# Reading the interface of a lysozyme minibinder

The target is a lysozyme from Pseudomonadota, a member of an enzyme class that cleaves bacterial cell walls.

Target sequence: MLKNVIQTAIEPALALLPARMKSKKAVVMMLAIGLQESRFIHRRQIKGPARGLWQFESGGGVRGVLNFHTTAHLAKNIALERIGTADRAAIYNALEHDDVLAAVFARLLLWTDPRSLPVLGDVQAAWDLYLRTWRPGKPHRHTWDALYQQALKAVADYE

Starting 64-residue binder: QLSAHEQDRTYLPAMIRAILEKARATDDPAERRRILETGREMVRGHYADDAELKALGLRLLAQE

Folding the sequences together gives this model.
């Protein structure tokens, strides 16, 4: 499952972004957050607005990425190329099923935090970054450690 | 196609230019200072592992 997510969503997304945004640290964070948010199974929040494998909301993470002045052009240009528009509502709807675009937005949302990405294995710093960027309404800390370890293993096993 | 390091050398000046342009467009002096400090924080954090690019980014920001 995680190898497939790396191959089909994360690697293609990072290839569309500046090389600085590509690293094992970034992939670990994206896998851990996706596991926490959707298990990489559920693309639509039951009775809620979150969409896609990273559970974006239009006025939340999508707006946050599109309004971040240093990367707004990247987000808009990639959306234009993939779905023909940079309209926020259209992007939000597309994230439910365009996993590459969703991964692009996940990486750009992490980039909005000014700090270095957590060192591999620092599970608490990874959790803190997740909280600062996704701002989950119900932070389920008890699942994080195991999912973070799965993300670490997937990256270590991936070529 | 550019190597990863060459891409970073191109991207970093563009990132700094965007920060400086936003700062110049901001009338509130306290908010302008905050934009510039956040920009320095981003250079130190996102380029922590590359002393050359970190120094370049901080130098370009200091031109404001």
């Amino acid at each position: 499952m995680l190898k497939n997510v790396i191959q089909t969503a994360i690697e293609p997304a990072l290839a569309l972004l500046p090389a600085r945004m590509k690293s094992k640290k970034a992939v670990v964070m994206m896998l851990a957050i996706g596991l926490q948010e959707s298990r990489f199974i559920h693309r639509r929040q039951i009775k809620g607005p979150a969409r896609g494998l990273w559970q974006f909301e239009s006025g939340g993470g999508v707006r946050g990425v599109l309004n971040f002045h240093t990367t707004a052009h990247l987000a808009k240009n990639i959306a234009l190329e993939r779905i023909g528009t940079a309209d926020r509502a259209a992007i939000y709807n597309a994230l439910e099923h365009d996993d590459v675009l969703a991964a692009v937005f996940a990486r750009l949302l992490l980039w909005t935090d000014p700090r270095s990405l957590p060192v591999l294995g620092d599970v608490q710093a990874a959790w803190d970054l997740y909280l600062r960027t996704w701002r989950p309404g119900k932070p389920h800390r008890h699942t994080w450690d195991a999912l973070y370890q799965q993300a670490l293993k997937a990256v270590a096993d991936y070529e | 196609q550019l190597s990863a390091h060459e891409q970073d050398r191109t991207y970093l000046p563009a990132m700094i230019r965007a920060i400086l342009e936003k700062a110049r467009a901001t009338d509130d002096p306290a908010e302008r200072r905050r934009i510039l400090e956040t920009g320095r924080e981003m250079v130190r954090g996102h380029y922590a592992d590359d002393a050359e690019l970190k120094a370049l980014g901080l130098r370009l920001l200091a031109q404001e």

The site spans three stretches of the target: Pro18 to Met21, Phe68 to Leu74, and Trp111 to Ser116. The binder faces it with helices 1 and 2 and the following loop. All structures and binding changes here are computed predictions, not observations. Each variant is built on, and compared with, the best design so far, called the baseline.

## 1. G45N

Predicted affinity increases sharply. Gly45, in binder helix 2, offers only a backbone hydrogen bond to target Ser116. Asn keeps it, adds a hydrogen bond to the target's Pro114 backbone, and rests against Arg115 and Ser116. A short amide seems well suited to this loop's exposed backbone, though helix 1 contacts also shift, with binder Tyr11 and Met15 reaching target Trp111. Asn45 joins the baseline.

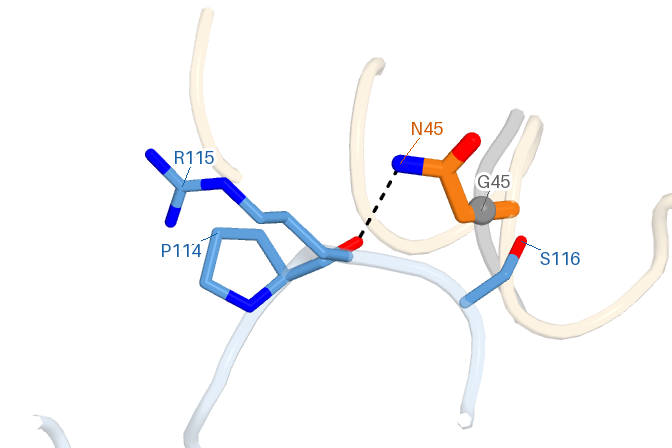
G45N beside target Pro114, Arg115 and Ser116, with the old residue gray, the new one orange and the target's residues blue. Dashes in these pictures mark polar contacts in a single prediction; the text goes by what most predictions agree on, which may be fewer bonds.

## 2. H46N

This variant ranks far worse. His46, in binder helix 2, lies against target Trp111 and Pro114 while hydrogen bonding to the Asp113 backbone. With Asn, no reliable binding arrangement emerges. An amide can hydrogen bond too, but probably cannot replace the ring's reach and packing surface.

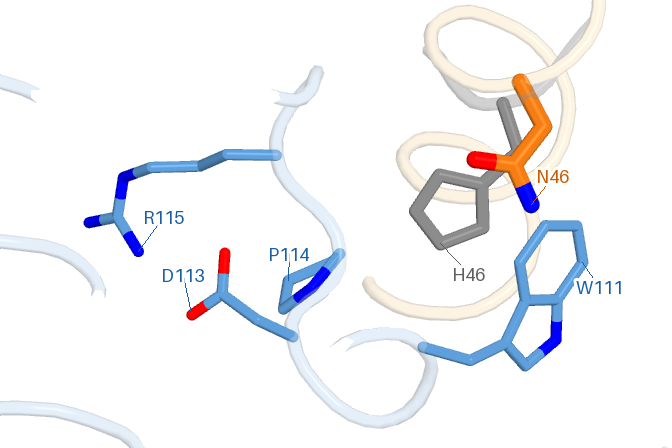
H46N overlaid on the baseline pose, near target Trp111, Asp113 and Pro114.

## 3. D8P

The predicted effect is strongly negative. Asp8, in binder helix 1, holds target Arg20 through a salt bridge, a backbone hydrogen bond and packing. The Pro variant cannot be placed with confidence. Proline removes the charge and may also distort the helix.

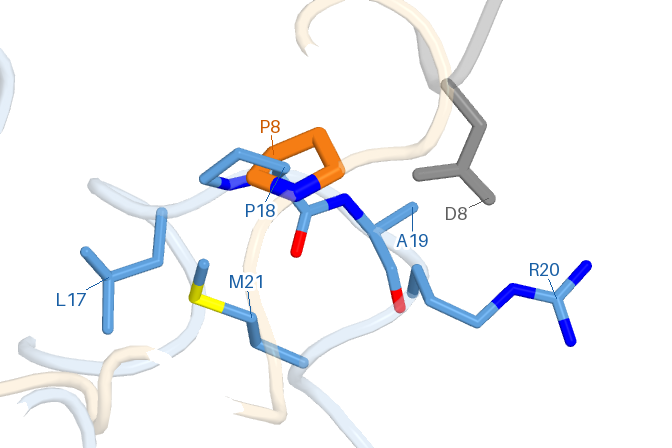
D8P superimposed on the baseline pose, by target Ala19 and Arg20.

## 4. N45S

Predicted affinity decreases steeply. Ser retains Asn's hydrogen bond to target Pro114 and its contact with Arg115 and Ser116, but the backbone bond to Ser116 disappears. Binder Met15, Ile19 and Met42 also lose contacts. Since Gly had the Ser116 bond and also trails Asn, the amide's advantage may be supporting both bonds together.

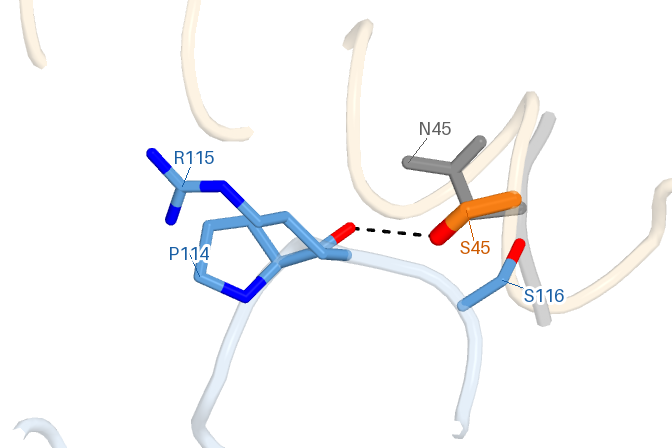
N45S next to target Pro114, Arg115 and Ser116.

## 5. T38D and D50I

The pair ranks much worse, and its placement is uncertain. In the baseline, Thr38 of binder helix 2 touches target Pro114, while Asp50 in the binder's loop forms a salt bridge with target Arg20. Putting a charge beside proline could be costly, as could losing the ion pair, and the two effects cannot be separated.

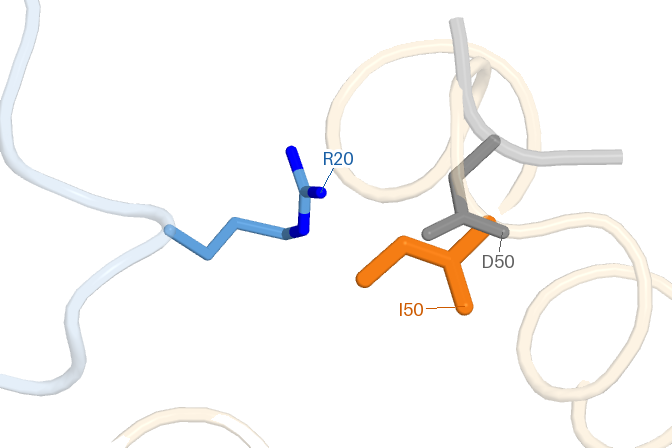
D50I with target Arg20.

## 6. Y11F and I16V

Together, these helix 1 changes increase predicted affinity. Binder Tyr11 nestles among target Pro18, Met21, Leu74 and Trp111, and hydrogen bonds to Trp111 and the Thr70 backbone. Phe keeps the packing without those bonds, suggesting that this hydrophobic pocket can do without the hydroxyl. Neither Ile nor Val at binder position 16 touches the target steadily, but an indirect contribution remains possible. Both changes enter the baseline.

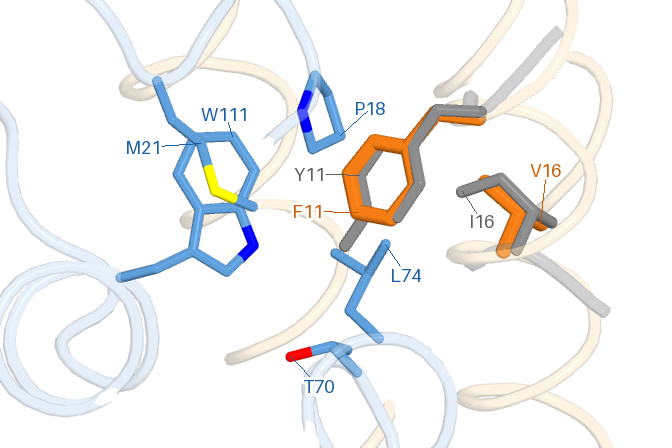
Y11F and I16V, shown with target Pro18, Met21, Thr70, Leu74 and Trp111.

## 7. D49M

Here the predicted effect is large and negative. Asp49, in the binder's loop, pairs with target Arg20, whereas Met finds no lasting contact. Binder His46 also loses a hydrogen bond to the target's Arg115 backbone. The likely cost is losing a charge partner for Arg20.

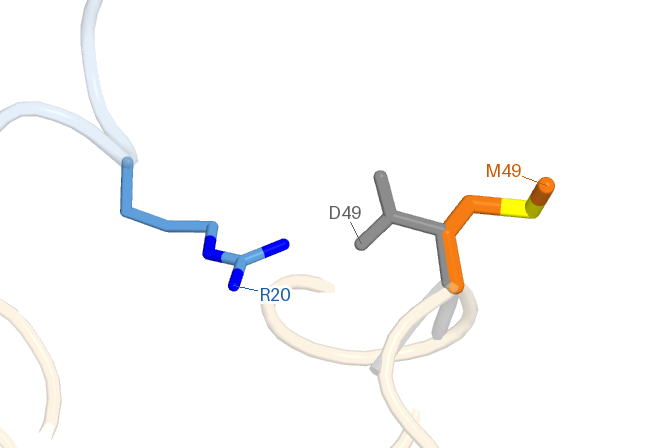
D49M beside target Arg20.

## 8. Y47S

Ser ranks far worse than Tyr. The ring of Tyr47, in binder helix 2, leans on target Arg20 and Trp111, while Ser makes only a backbone hydrogen bond to Arg20. Helix 1 contacts rearrange too, with binder Asp8 replacing Gln7 at the target's Ala19 backbone. These new bonds apparently cannot make up for the missing aromatic surface.

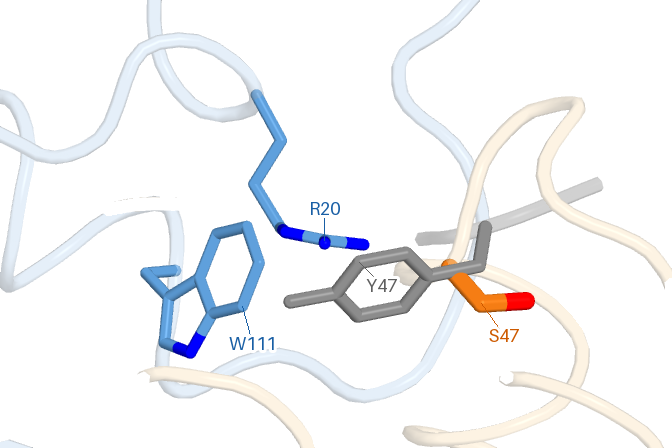
Y47S near target Arg20 and Trp111.

## 9. D8R

Predicted affinity drops heavily, and no dependable complex is modelled. The change replaces the binder's acidic partner for target Arg20 with a bulky positive group, so repulsion is plausible. Arg is comfortable in helices, which suggests that helix distortion need not be the whole story for Pro.

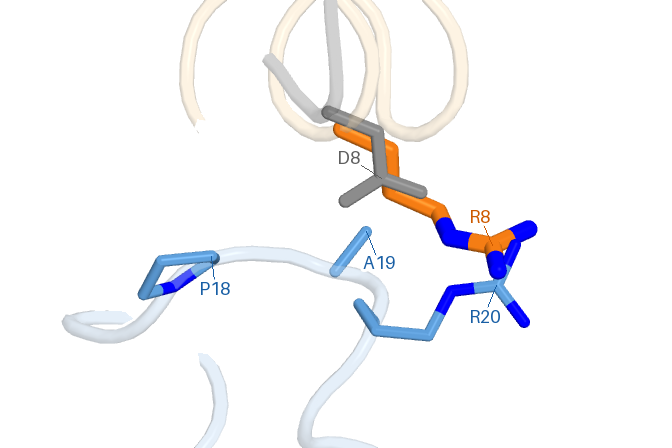
D8R laid over the baseline pose, near target Pro18, Ala19 and Arg20.

## 10. A18F

The predicted effect is negative. Ala18, in binder helix 1, touches target His69, and Phe extends this to Phe68. However, binder Asp8 and His46 lose their hydrogen bonds to the target's Arg20 and Arg115 backbones, respectively, and binder Met42 leaves target Thr70. The larger ring may nudge the binder out of position.

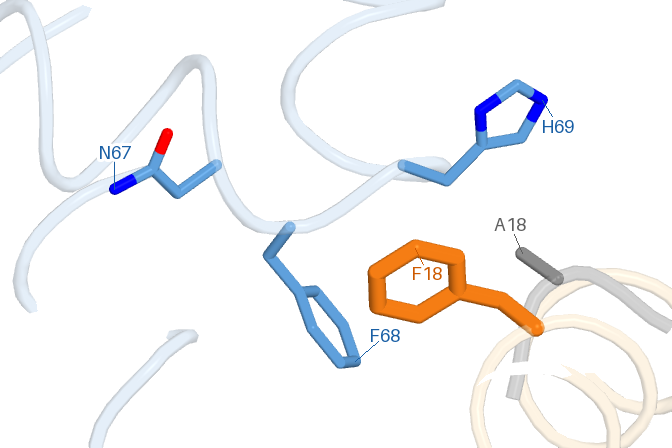
A18F alongside target Phe68 and His69.

## 11. D8E

Predicted affinity is essentially unchanged. Glu reproduces Asp's salt bridge, backbone hydrogen bond and packing with target Arg20, although binder Tyr47 loses touch with target Trp111. Taken with Pro and Arg, this suggests that negative charge matters more here than exact length. The baseline keeps Asp8.

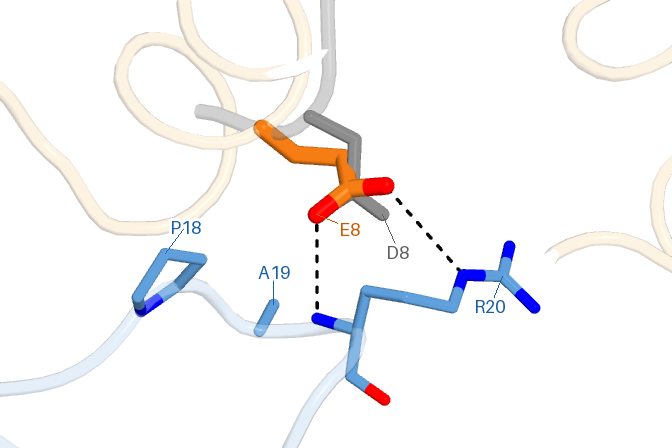
D8E by target Pro18, Ala19 and Arg20.

## 12. Q7K and Y47Q

This combination ranks much worse and yields no trustworthy placement. Gln7, in binder helix 1, hydrogen bonds to the target's Ala19 backbone, and Lys brings positive charge near Arg20. Gln47 removes the binder ring that contacts target Arg20 and Trp111. The Y47S result makes that loss a suspect, but Lys7 is not tested alone.

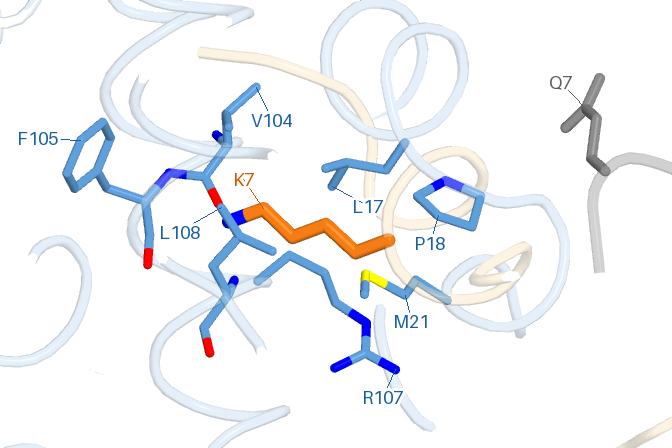
Q7K overlaid on the baseline pose, with target Leu17, Pro18 and Met21 among the residues drawn.

## 13. M42F and D49N

A large decrease in predicted affinity follows. Met42, in binder helix 2, fits among target Phe68, Thr70, Trp111 and Pro114; the stiffer Phe misses Thr70. Binder Asn49 resembles Asp in shape but lacks its charge, and loses the Arg20 salt bridge. Binder residues 11, 19 and 47 shed packing as well. Given D49M, the missing charge could explain much of this, leaving Phe42's own effect unresolved.

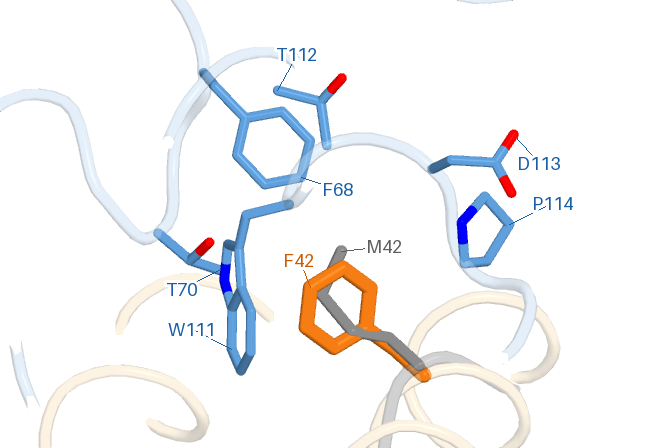
M42F among target Phe68, Thr70, Trp111 and Pro114.

## 14. Y47F

Phe ranks better than Tyr. It preserves the packing against target Arg20 and Trp111, where Tyr makes no hydrogen bond to the target. Elsewhere, binder Gln7 settles against target Ala19 and binder Ala18 leaves target His69. The contacts do not clearly explain the gain, though shedding an unpaired hydroxyl may make the ring easier to bury. Phe47 is carried forward.

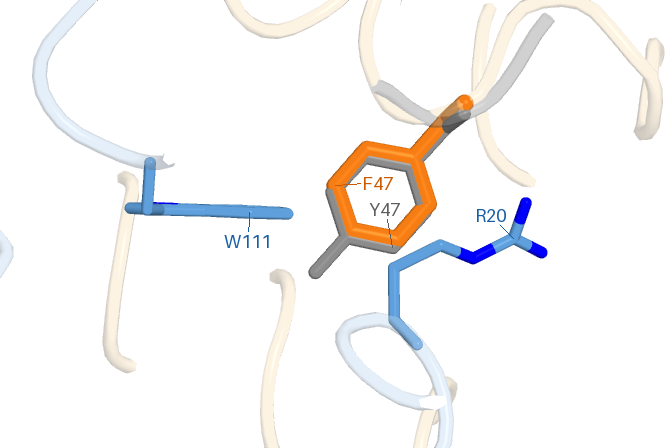
Y47F against target Arg20 and Trp111.

## 15. H46V

The predicted effect is sharply negative. Binder His46 packs with target Trp111 and Pro114 and hydrogen bonds to the Asp113 and Arg115 backbones. Val keeps only Trp111, and picks up packing and a backbone hydrogen bond with Arg20. Binder Phe11 also loses target Leu74. With Asn faring badly too, this position seems to need both a ring and hydrogen bonding.

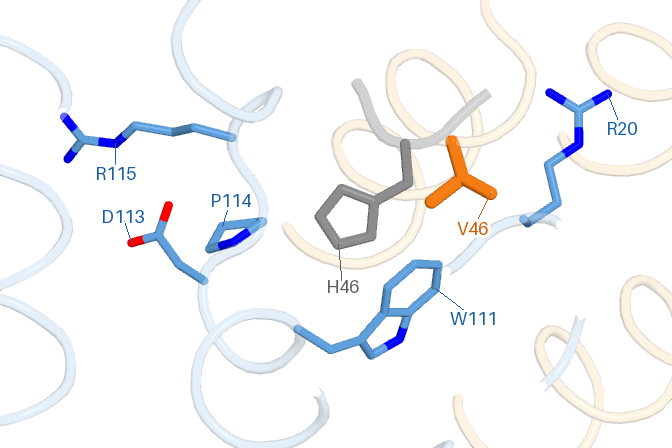
H46V with target Arg20, Trp111, Asp113, Pro114 and Arg115.

## 16. E41W and M42L

Predicted affinity falls substantially, leaving the binding geometry unresolved. In baseline helix 2, Glu41 touches target Pro114, and Met42 reaches across Phe68, Thr70, Trp111 and Pro114. Trp may crowd the target's loop, or branched Leu may fit less well than flexible Met. Either change could be responsible.

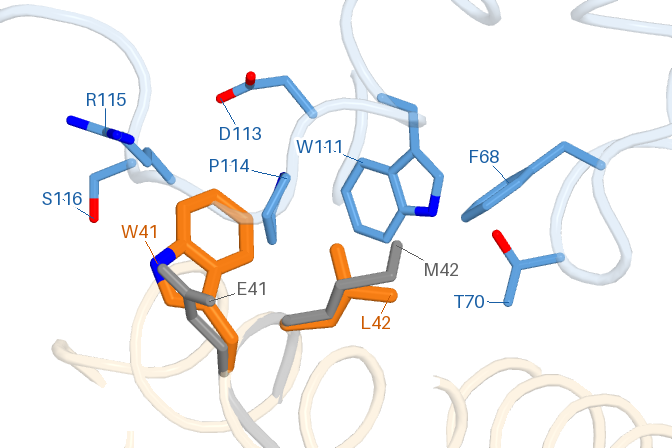
M42L and E41W superimposed on the baseline pose, near target Phe68, Thr70, Trp111 and Pro114.

## What this target wants from a binder

The best design is variant 14, which carries Y11F, I16V, G45N and Y47F. It ranks far better than the start and has a confidently predicted interface.

Final sequence: QLSAHEQDRTFLPAMVRAILEKARATDDPAERRRILETGREMVRNHFADDAELKALGLRLLAQE

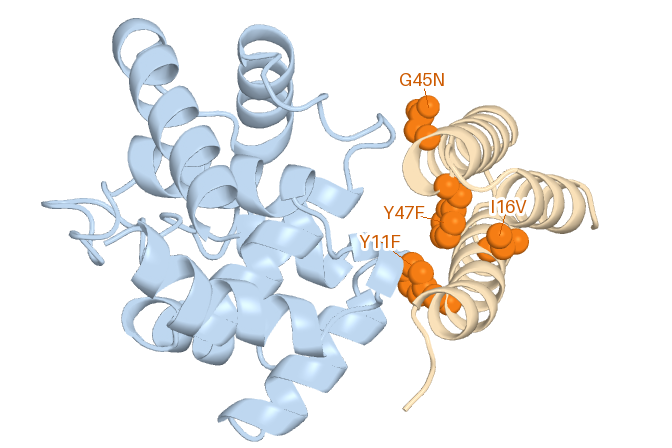
The final complex, with the target pale blue, the binder pale orange and the changed side chains as orange spheres.

Around target Arg20, the predictions favor acidic binder residues: Asp or Glu at position 8 and Asp at 49. Along the target's Asp113 to Ser116 loop, they favor Asn45 and His46, which combine packing with hydrogen bonds to its backbone.

Near target Trp111, they favor hydrophobic rings, with Phe at binder position 47 and probably at 11, although that change is only tested alongside I16V. Binder Met15, Ile19 and Met42 supply further packing around target Thr70. Met42 is the cautious choice, since its replacements appear only in pairs.

The predictions argue against removing or reversing the charge at binder positions 8 and 49, shrinking residues 45 to 47, or putting a bulky ring at 18.